# Side chains at a nanobody interface with a DUF3558 protein

The surface this nanobody covers is mostly helical, with a short stretch of strand and some loop residues, and it mixes hydrophobic side chains with acidic and other polar ones. It belongs to a DUF3558 domain-containing protein from an Acidimicrobiia bacterium. All structures and binding effects here are computed, and only experiments could confirm them.

Target sequence: MKRAVALLLLTASACSSTNGLNIYESSGLDEAVSLEIVVDGEDGSQQWMTVSEDGQVQGLAELLDESLAEVDADDCASTVTVKFYSSDASNQQLEVGCDRIRLARAAGEPTYAAPEFAAAIREMVSDLPSP

Starting nanobody: QVQLVETGGGLVQPGGSLKLSCAASGSTSSIFMTGWYRQAPGKQRELVATMFRSGRIYSEDSVKGRFTISRDNAKNTVYLQMNSLKPEDTAVYYCNALARVGGWENYWGQGTQVTVSS

Co-folded model of the target and the binder:
Amino acid sequence: MKRAVALLLLTASACSSTNGLNIYESSGLDEAVSLEIVVDGEDGSQQWMTVSEDGQVQGLAELLDESLAEVDADDCASTVTVKFYSSDASNQQLEVGCDRIRLARAAGEPTYAAPEFAAAIREMVSDLPSP
Amino acid sequence: QVQLVETGGGLVQPGGSLKLSCAASGSTSSIFMTGWYRQAPGKQRELVATMFRSGRIYSEDSVKGRFTISRDNAKNTVYLQMNSLKPEDTAVYYCNALARVGGWENYWGQGTQVTVSS
Repeated sequence: MKRAVALLLLTASACSSTNGLNIYESSGLDEAVSLEIVVDGEDGSQQWMTVSEDGQVQGLAELLDESLAEVDADDCASTVTVKFYSSDASNQQLEVGCDRIRLARAAGEPTYAAPEFAAAIREMVSDLPSP
Repeated sequence: QVQLVETGGGLVQPGGSLKLSCAASGSTSSIFMTGWYRQAPGKQRELVATMFRSGRIYSEDSVKGRFTISRDNAKNTVYLQMNSLKPEDTAVYYCNALARVGGWENYWGQGTQVTVSS
């Protein structure tokens, strides 16, 4: 309800961005009820965490509720994947760089600047122990 | 383990103010997010405001400008300052922490009742 009104206002405010995309809106993240974070280690190991309180999921997702500028891919060494899940188990997958994100649907998807989101995700995983 | 204790609830007139406190104990350095949720009778629990370890804040639109989340790290306490209270703010208010204690787990306090009535 309030997100729909806010999204309309944010869309009007974002008219100055020529290549911007609001991923919160375009990927339907307002429907997300859980998320999974996957961290790939340099040794081939993988770690997971799940956030299953929908208020916490929405707090994170709303960091993407603005017009995000398209940027070049970075060469950030570590890759973190975030999967947002809706109640029907459909998901949207993002690759999270140092300060940017990419929709992980297909090769060649654009990269978008998302420093606040990337920082939040990387803070969450910074203390993960090895499996 | 993390334990959370809420205080500061009560009965208040419309337009009034309350300050809720959430005191954390135990493995408090493992807390990533601390937030305030509320649940009115017959409704789903909803997020009010949350604070990341970094200090970044998110608040629901319905409370922006009226409610402020803050913290005192020396006391391991997170606060919710509620101003311009309305009858629709009547609910049990819960503190929540997302923390890494072994695994990632959610910790909840017992709740504190806030009643706004004329």

Residues are numbered sequentially along each chain, not by an antibody scheme. Every change is in the binder, and each step is made from, and compared with, the best design so far.

## Step 1

What does F32M+R56M do to the starting design?

The pair is expected to hurt. Binder Phe32 in CDR1 rests against target Ala120, Glu123 and Met124, while Arg56 in CDR2 meets target Leu63 and forms a salt bridge with Glu116. Methionine cannot keep that bridge, but the variant's pose is uncertain and either change could be responsible.

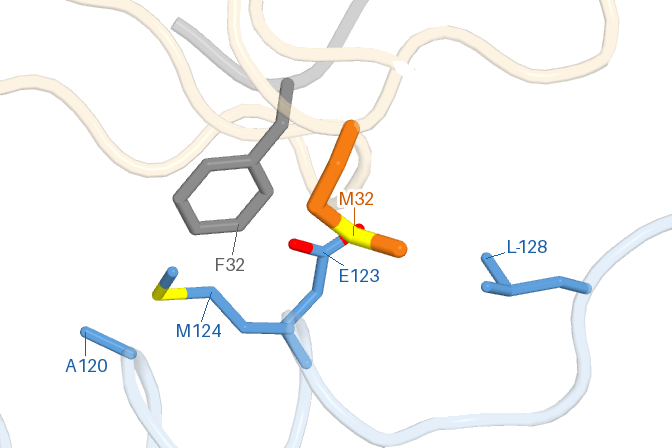
F32M beside target Ala120, Glu123 and Met124, with the old side chain gray, the new one orange and target residues blue. Here and below, any dashes link polar atoms that lie close in one sampled model; some don't hold up in repeat predictions, and the text doesn't count them.

## Step 2

How does L98Q+R100H, in CDR3, fare?

It underperforms in silico. Binder Leu98 originally touches target Gln56, and binder Arg100 grazes target Asp127. Losing hydrophobic surface or positive charge might matter, though the new contacts cannot be reliably modelled.

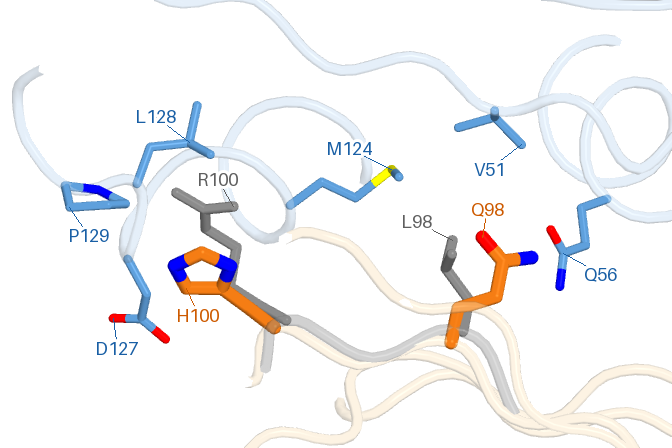
L98Q+R100H laid onto the earlier pose, near target Val51, Gln56, Met124 and Asp127.

## Step 3

What follows from N106Y alone?

The modelled interaction gets weaker. Asn106 in CDR3 hydrogen-bonds to target Gln56. Tyrosine's placement is unclear, but its hydroxyl probably sits too far out to replace the small amide.

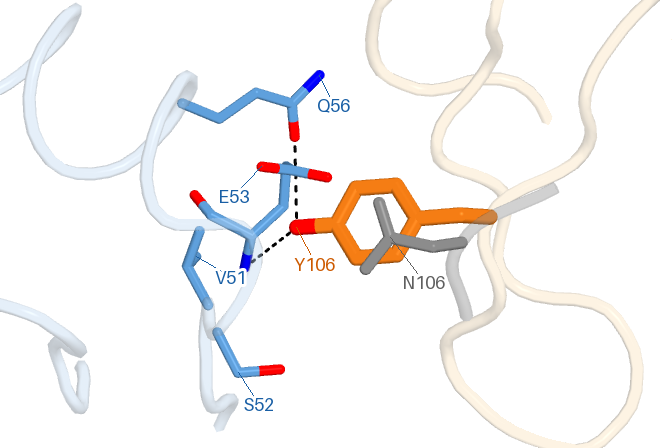
N106Y near target Val51, Glu53 and Gln56.

## Step 4

Does R53T+N96D help or hurt?

It is expected to hurt. Arg53 in CDR2 lightly brushes target Glu123, and Asn96 in CDR3 hydrogen-bonds to target Gln56. No dependable pose emerges, but both changes make the binder more negative, which may suit this acidic surface poorly.

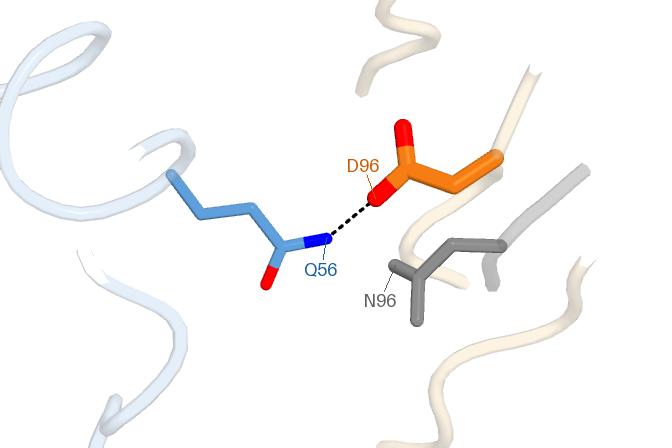
N96D beside target Gln56.

## Step 5

What is the effect of the aromatic changes F32Y+Y58W?

Together they weaken the modelled interaction. Binder position 32 gains a hydroxyl near target Ala120 and Met124, while Tyr58 in CDR2, which lies against target Glu62, becomes bulkier. With the new geometry uncertain, the cause stays open.

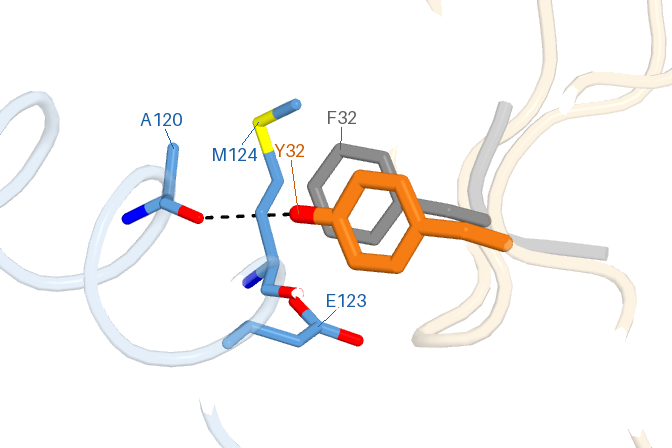
F32Y with target Ala120, Glu123 and Met124.

## Step 6

How does M33L compare?

Leucine underperforms in silico, so the starting design remains the best so far. Met33 in CDR1 leans on target Gln56. A shorter, branched side chain may fit there less well, although no reliable pose confirms this.

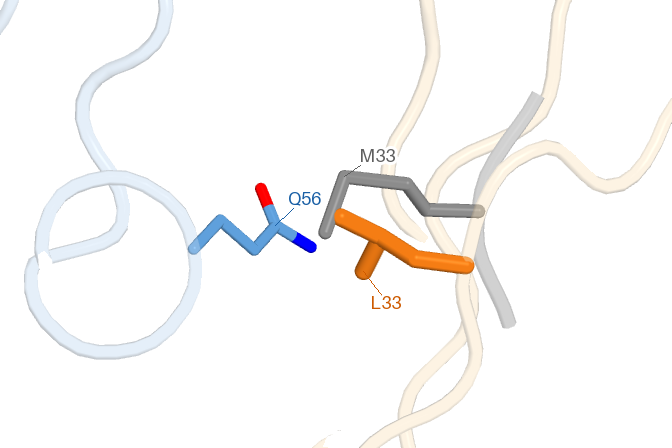
M33L beside target Gln56.

## Step 7

What happens with Y58F+L98W?

The modelled interaction gets stronger, and both changes are carried forward. Where binder Leu98 reached only target Gln56, Trp98 also covers Met49, Val51 and Met124. Binder Phe58 keeps target Glu62 and adds Gln58 and Gly59.

Elsewhere, framework Tyr37 gains contact with target Glu53, and binder Asn96 loses its hydrogen bond to Gln56. Burying hydrophobic surface under the broad indole ring is a plausible benefit, but this step does not separate the changes.

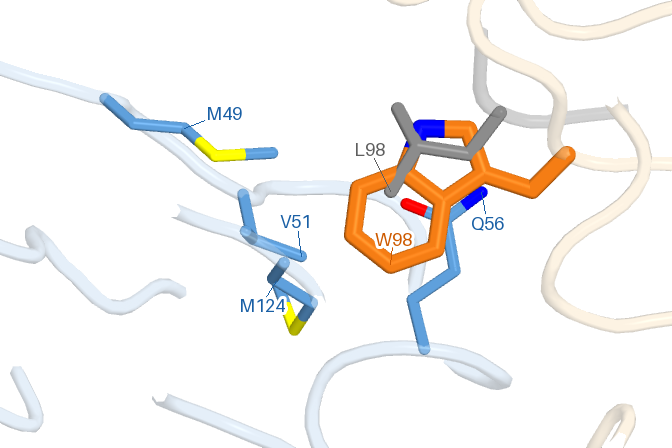
L98W among target Met49, Val51, Gln56 and Met124.

## Step 8

Where does R56S+W98F lead?

This variant underperforms in silico and is dropped. Serine cannot reproduce binder Arg56's salt bridge to target Glu116, and phenylalanine offers target Met49, Val51 and Met124 a smaller ring. Both explanations are tentative, since the pose is unresolved.

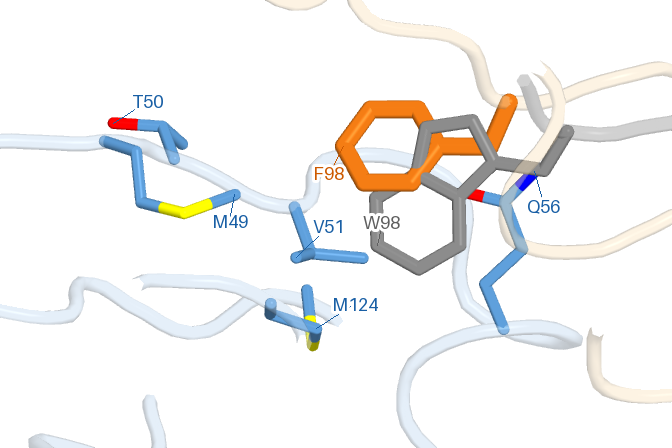
W98F among target Met49, Val51, Gln56 and Met124.

## Step 9

What does F52L do in CDR2?

It is expected to help greatly, and it is kept. Binder Phe52 touches target Gly59, Leu60 and Leu63, whereas Leu52 retains only Leu63. Binder Met33 now reaches target Gly59, framework Leu47 reaches target Asp54, and binder Ser54 hydrogen-bonds to target Glu116.

Binder Tyr37 and Arg56 lose some packing, against target Gly55 and Glu116 respectively. The smaller side chain may let the surrounding interface settle into a better fit.

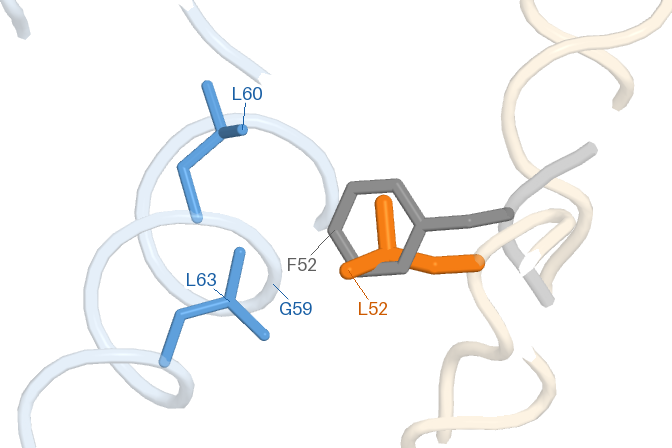
F52L beside target Gly59, Leu60 and Leu63.

## Step 10

How does S54G+I57R+F58Y+R100K perform?

It outperforms the best design so far in silico and replaces it. Binder Gly54 gives up the hydrogen bond to target Glu116. The other new residues behave like their predecessors: Arg57 skims target Glu62, Tyr58 lies against target Gln58 and Glu62, and Lys100 forms a salt bridge with target Asp127. These contacts do not explain the gain.

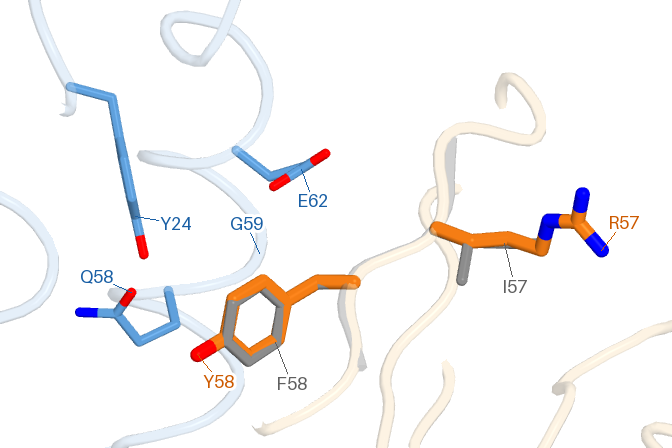
I57R+F58Y near target Tyr24, Gln58, Gly59 and Glu62.

## Step 11

What comes of F32T+R53N+W104M+N106M?

The modelled interaction gets much weaker. Beforehand, binder Phe32 and CDR3's Trp104 both contact target Met124, with Trp104 also bonding to its backbone and touching target Met49. Binder Arg53 pairs with target Glu123, and binder Asn106 hydrogen-bonds to target Gln56. Aromatic surface, charge and hydrogen-bonding groups go together, and without a trustworthy pose the losses cannot be apportioned.

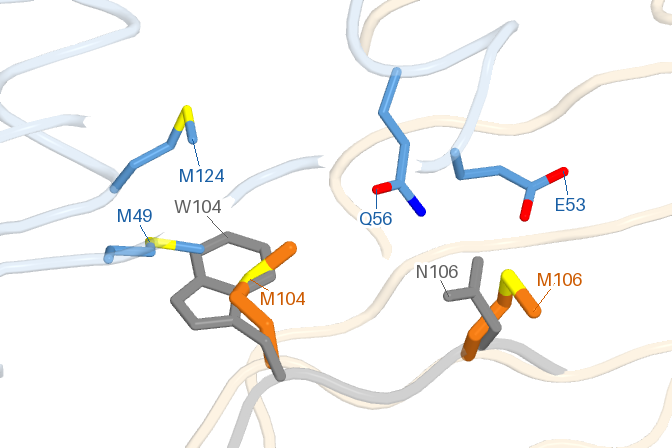
W104M+N106M laid onto the earlier pose, near target Met49, Glu53, Gln56 and Met124.

## Step 12

What is expected of W98S?

It is expected to hurt badly. The variant cannot be placed with confidence, but small, polar serine presumably leaves bare the target's Met49, Val51 and Met124, which binder Trp98 covers.

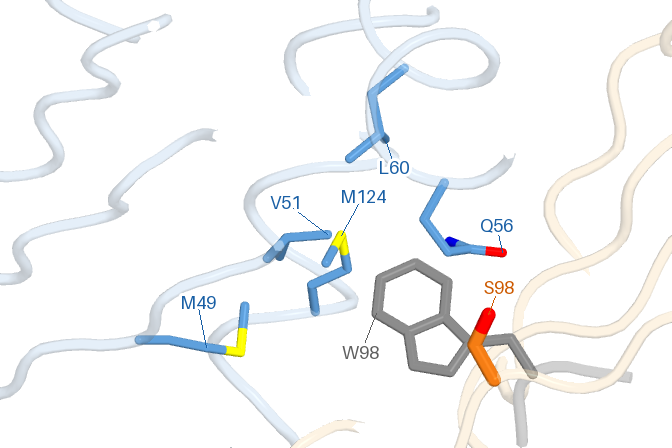
W98S with target Met49, Val51, Gln56, Leu60 and Met124.

## Step 13

And what about W98L, restoring the original residue?

Leucine underperforms by a wide margin in silico. It keeps target Gln56 but loses Met49, Val51 and Met124. Among other shifts, binder Phe32 and Met33 gain target Leu60, while binder Tyr37 loses its hydrogen bond to the target's Gly55 backbone. This isolated reversal supports a major role for tryptophan, probably through its reach.

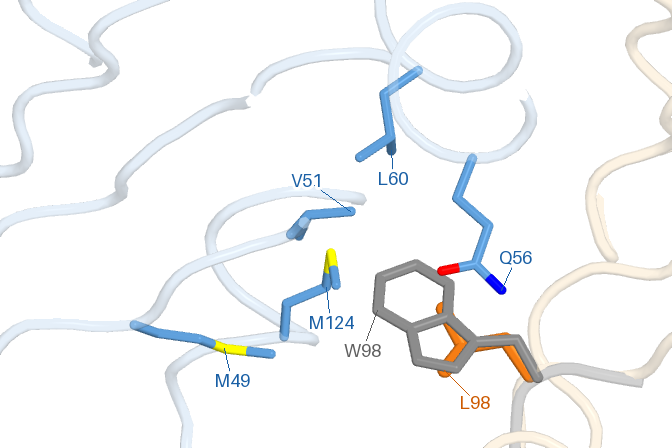
W98L with target Met49, Val51, Gln56, Leu60 and Met124.

## Step 14

How does the combination R56S+W98L fare?

It greatly weakens the modelled interaction. Binder Leu98 again reaches only target Gln56. Binder Ser56 merely grazes target Glu62 and Leu63, losing arginine's salt bridges to Glu66 and Glu116 and its hydrogen bond to the Glu62 backbone. Because W98L alone is so costly, serine's share is unknown.

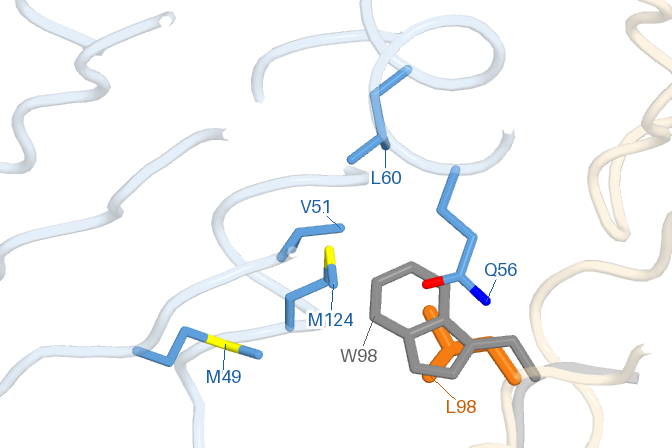
W98L in this pair, near target Met49, Val51, Gln56 and Met124.

## Step 15

What does W98V bring?

Valine, too, is expected to hurt considerably. Its pose is uncertain, but it is probably too short to span target Met49, Val51 and Met124. As with leucine, hydrophobic character alone seems insufficient.

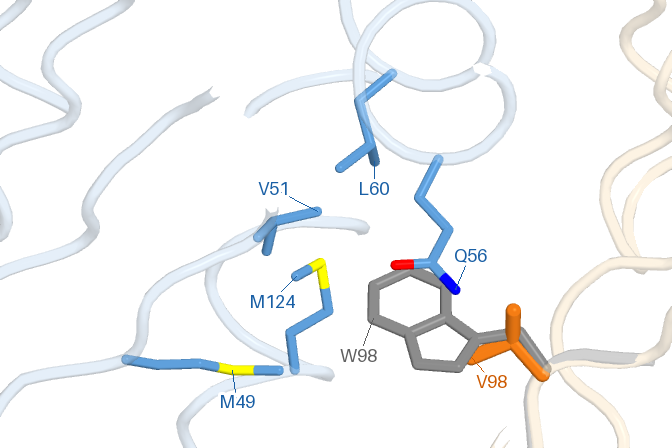
W98V laid onto the earlier pose, near target Met49, Val51, Gln56 and Met124.

## Step 16

What happens when CDR2 takes L52F+R56P+R57M+Y58N?

The design underperforms severely in silico. Binder Phe52 touches target Leu63 and Ala120, but Pro56, Met57 and Asn58 make no lasting contact with the target. Arg56's salt bridges and Tyr58's packing disappear, as does binder Trp104's hydrogen bond to target Met124. New contacts from binder Met33, Leu47 and Thr50 apparently cannot compensate.

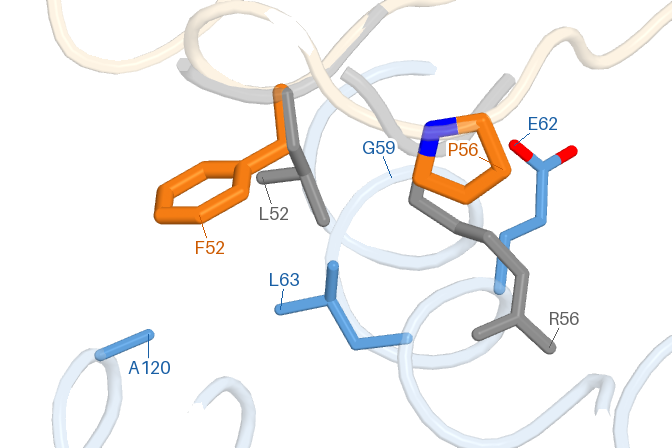
L52F+R56P, with the old binder laid onto the new pose, near target Gly59, Glu62, Leu63 and Ala120.

## Step 17

How does F32L compare?

The modelled interaction is about the same, and Phe32 stays. Binder Leu32 keeps target Met124 but lets go of Ala120 and Glu123, while binder Trp98 gains target Leu60. An aromatic ring therefore seems dispensable here.

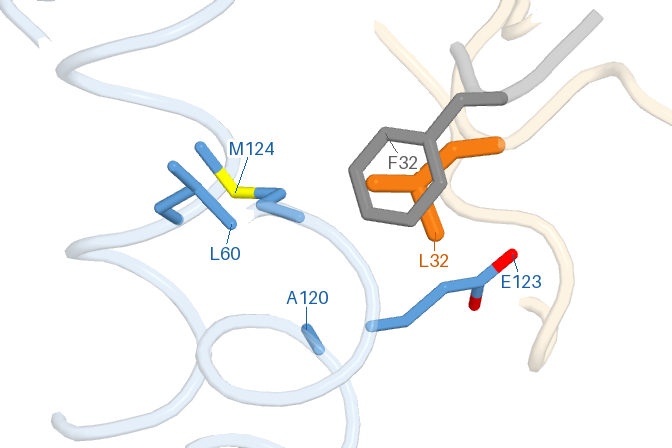
F32L with target Leu60, Ala120, Glu123 and Met124.

## Step 18

What is the effect of R57S?

It makes little difference in silico, and Arg57 is retained. Either binder residue only brushes target Glu62, which suggests that this side chain contributes little.

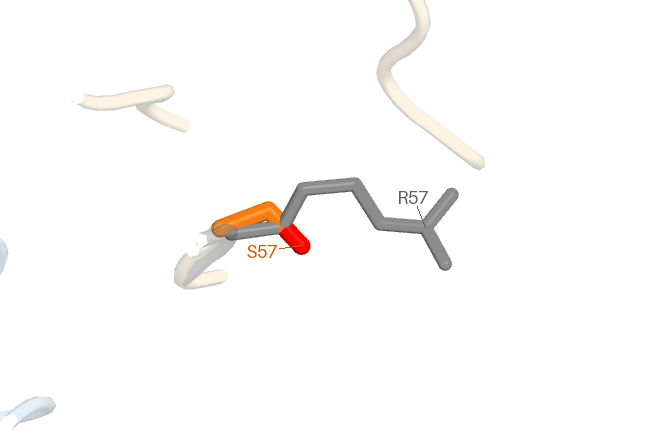
R57S, with no target residue close enough to be drawn.

## What the predictions favor

The best design overall comes from step 10 and far outperforms the start in silico. It carries F52L+S54G+I57R+L98W+R100K, with position 58 back to tyrosine, and its interface is predicted with confidence.

Final nanobody: QVQLVETGGGLVQPGGSLKLSCAASGSTSSIFMTGWYRQAPGKQRELVATMLRGGRRYSEDSVKGRFTISRDNAKNTVYLQMNSLKPEDTAVYYCNAWAKVGGWENYWGQGTQVTVSS

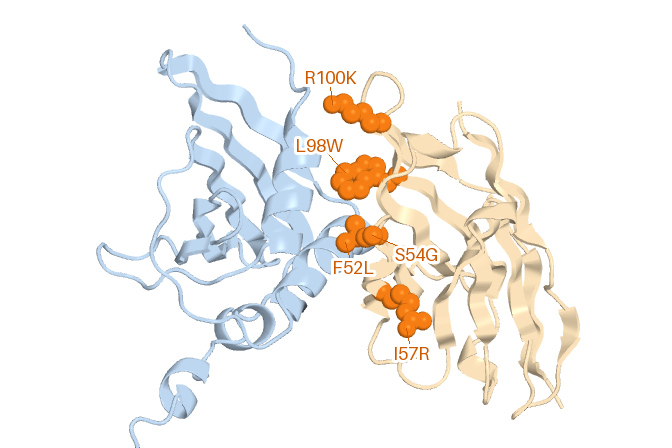
The whole final complex, with the target pale blue, the binder pale orange and side chains that differ from the start as orange spheres.

The clearest predicted preferences are tryptophan at binder position 98, spanning target Met49, Val51, Gln56 and Met124, and leucine over phenylalanine at binder position 52, beside target Leu63. Near target Gln56, single changes also favor binder Met33 over leucine and Asn106 over tyrosine.

Around this core, the model pairs positive binder residues with target acids: Arg45 with Glu53, Arg53 with Glu123, Arg56 with Glu66 and Glu116, and Lys100 with Asp127. Binder Trp104 and Tyr58 add aromatic packing. None of these is changed alone, so their individual worth is less certain. Binder position 32 tolerates leucine, and position 57 tolerates serine.

The predictions argue against shrinking Trp98 and, more tentatively, against removing the positive charges that pair with this acidic surface.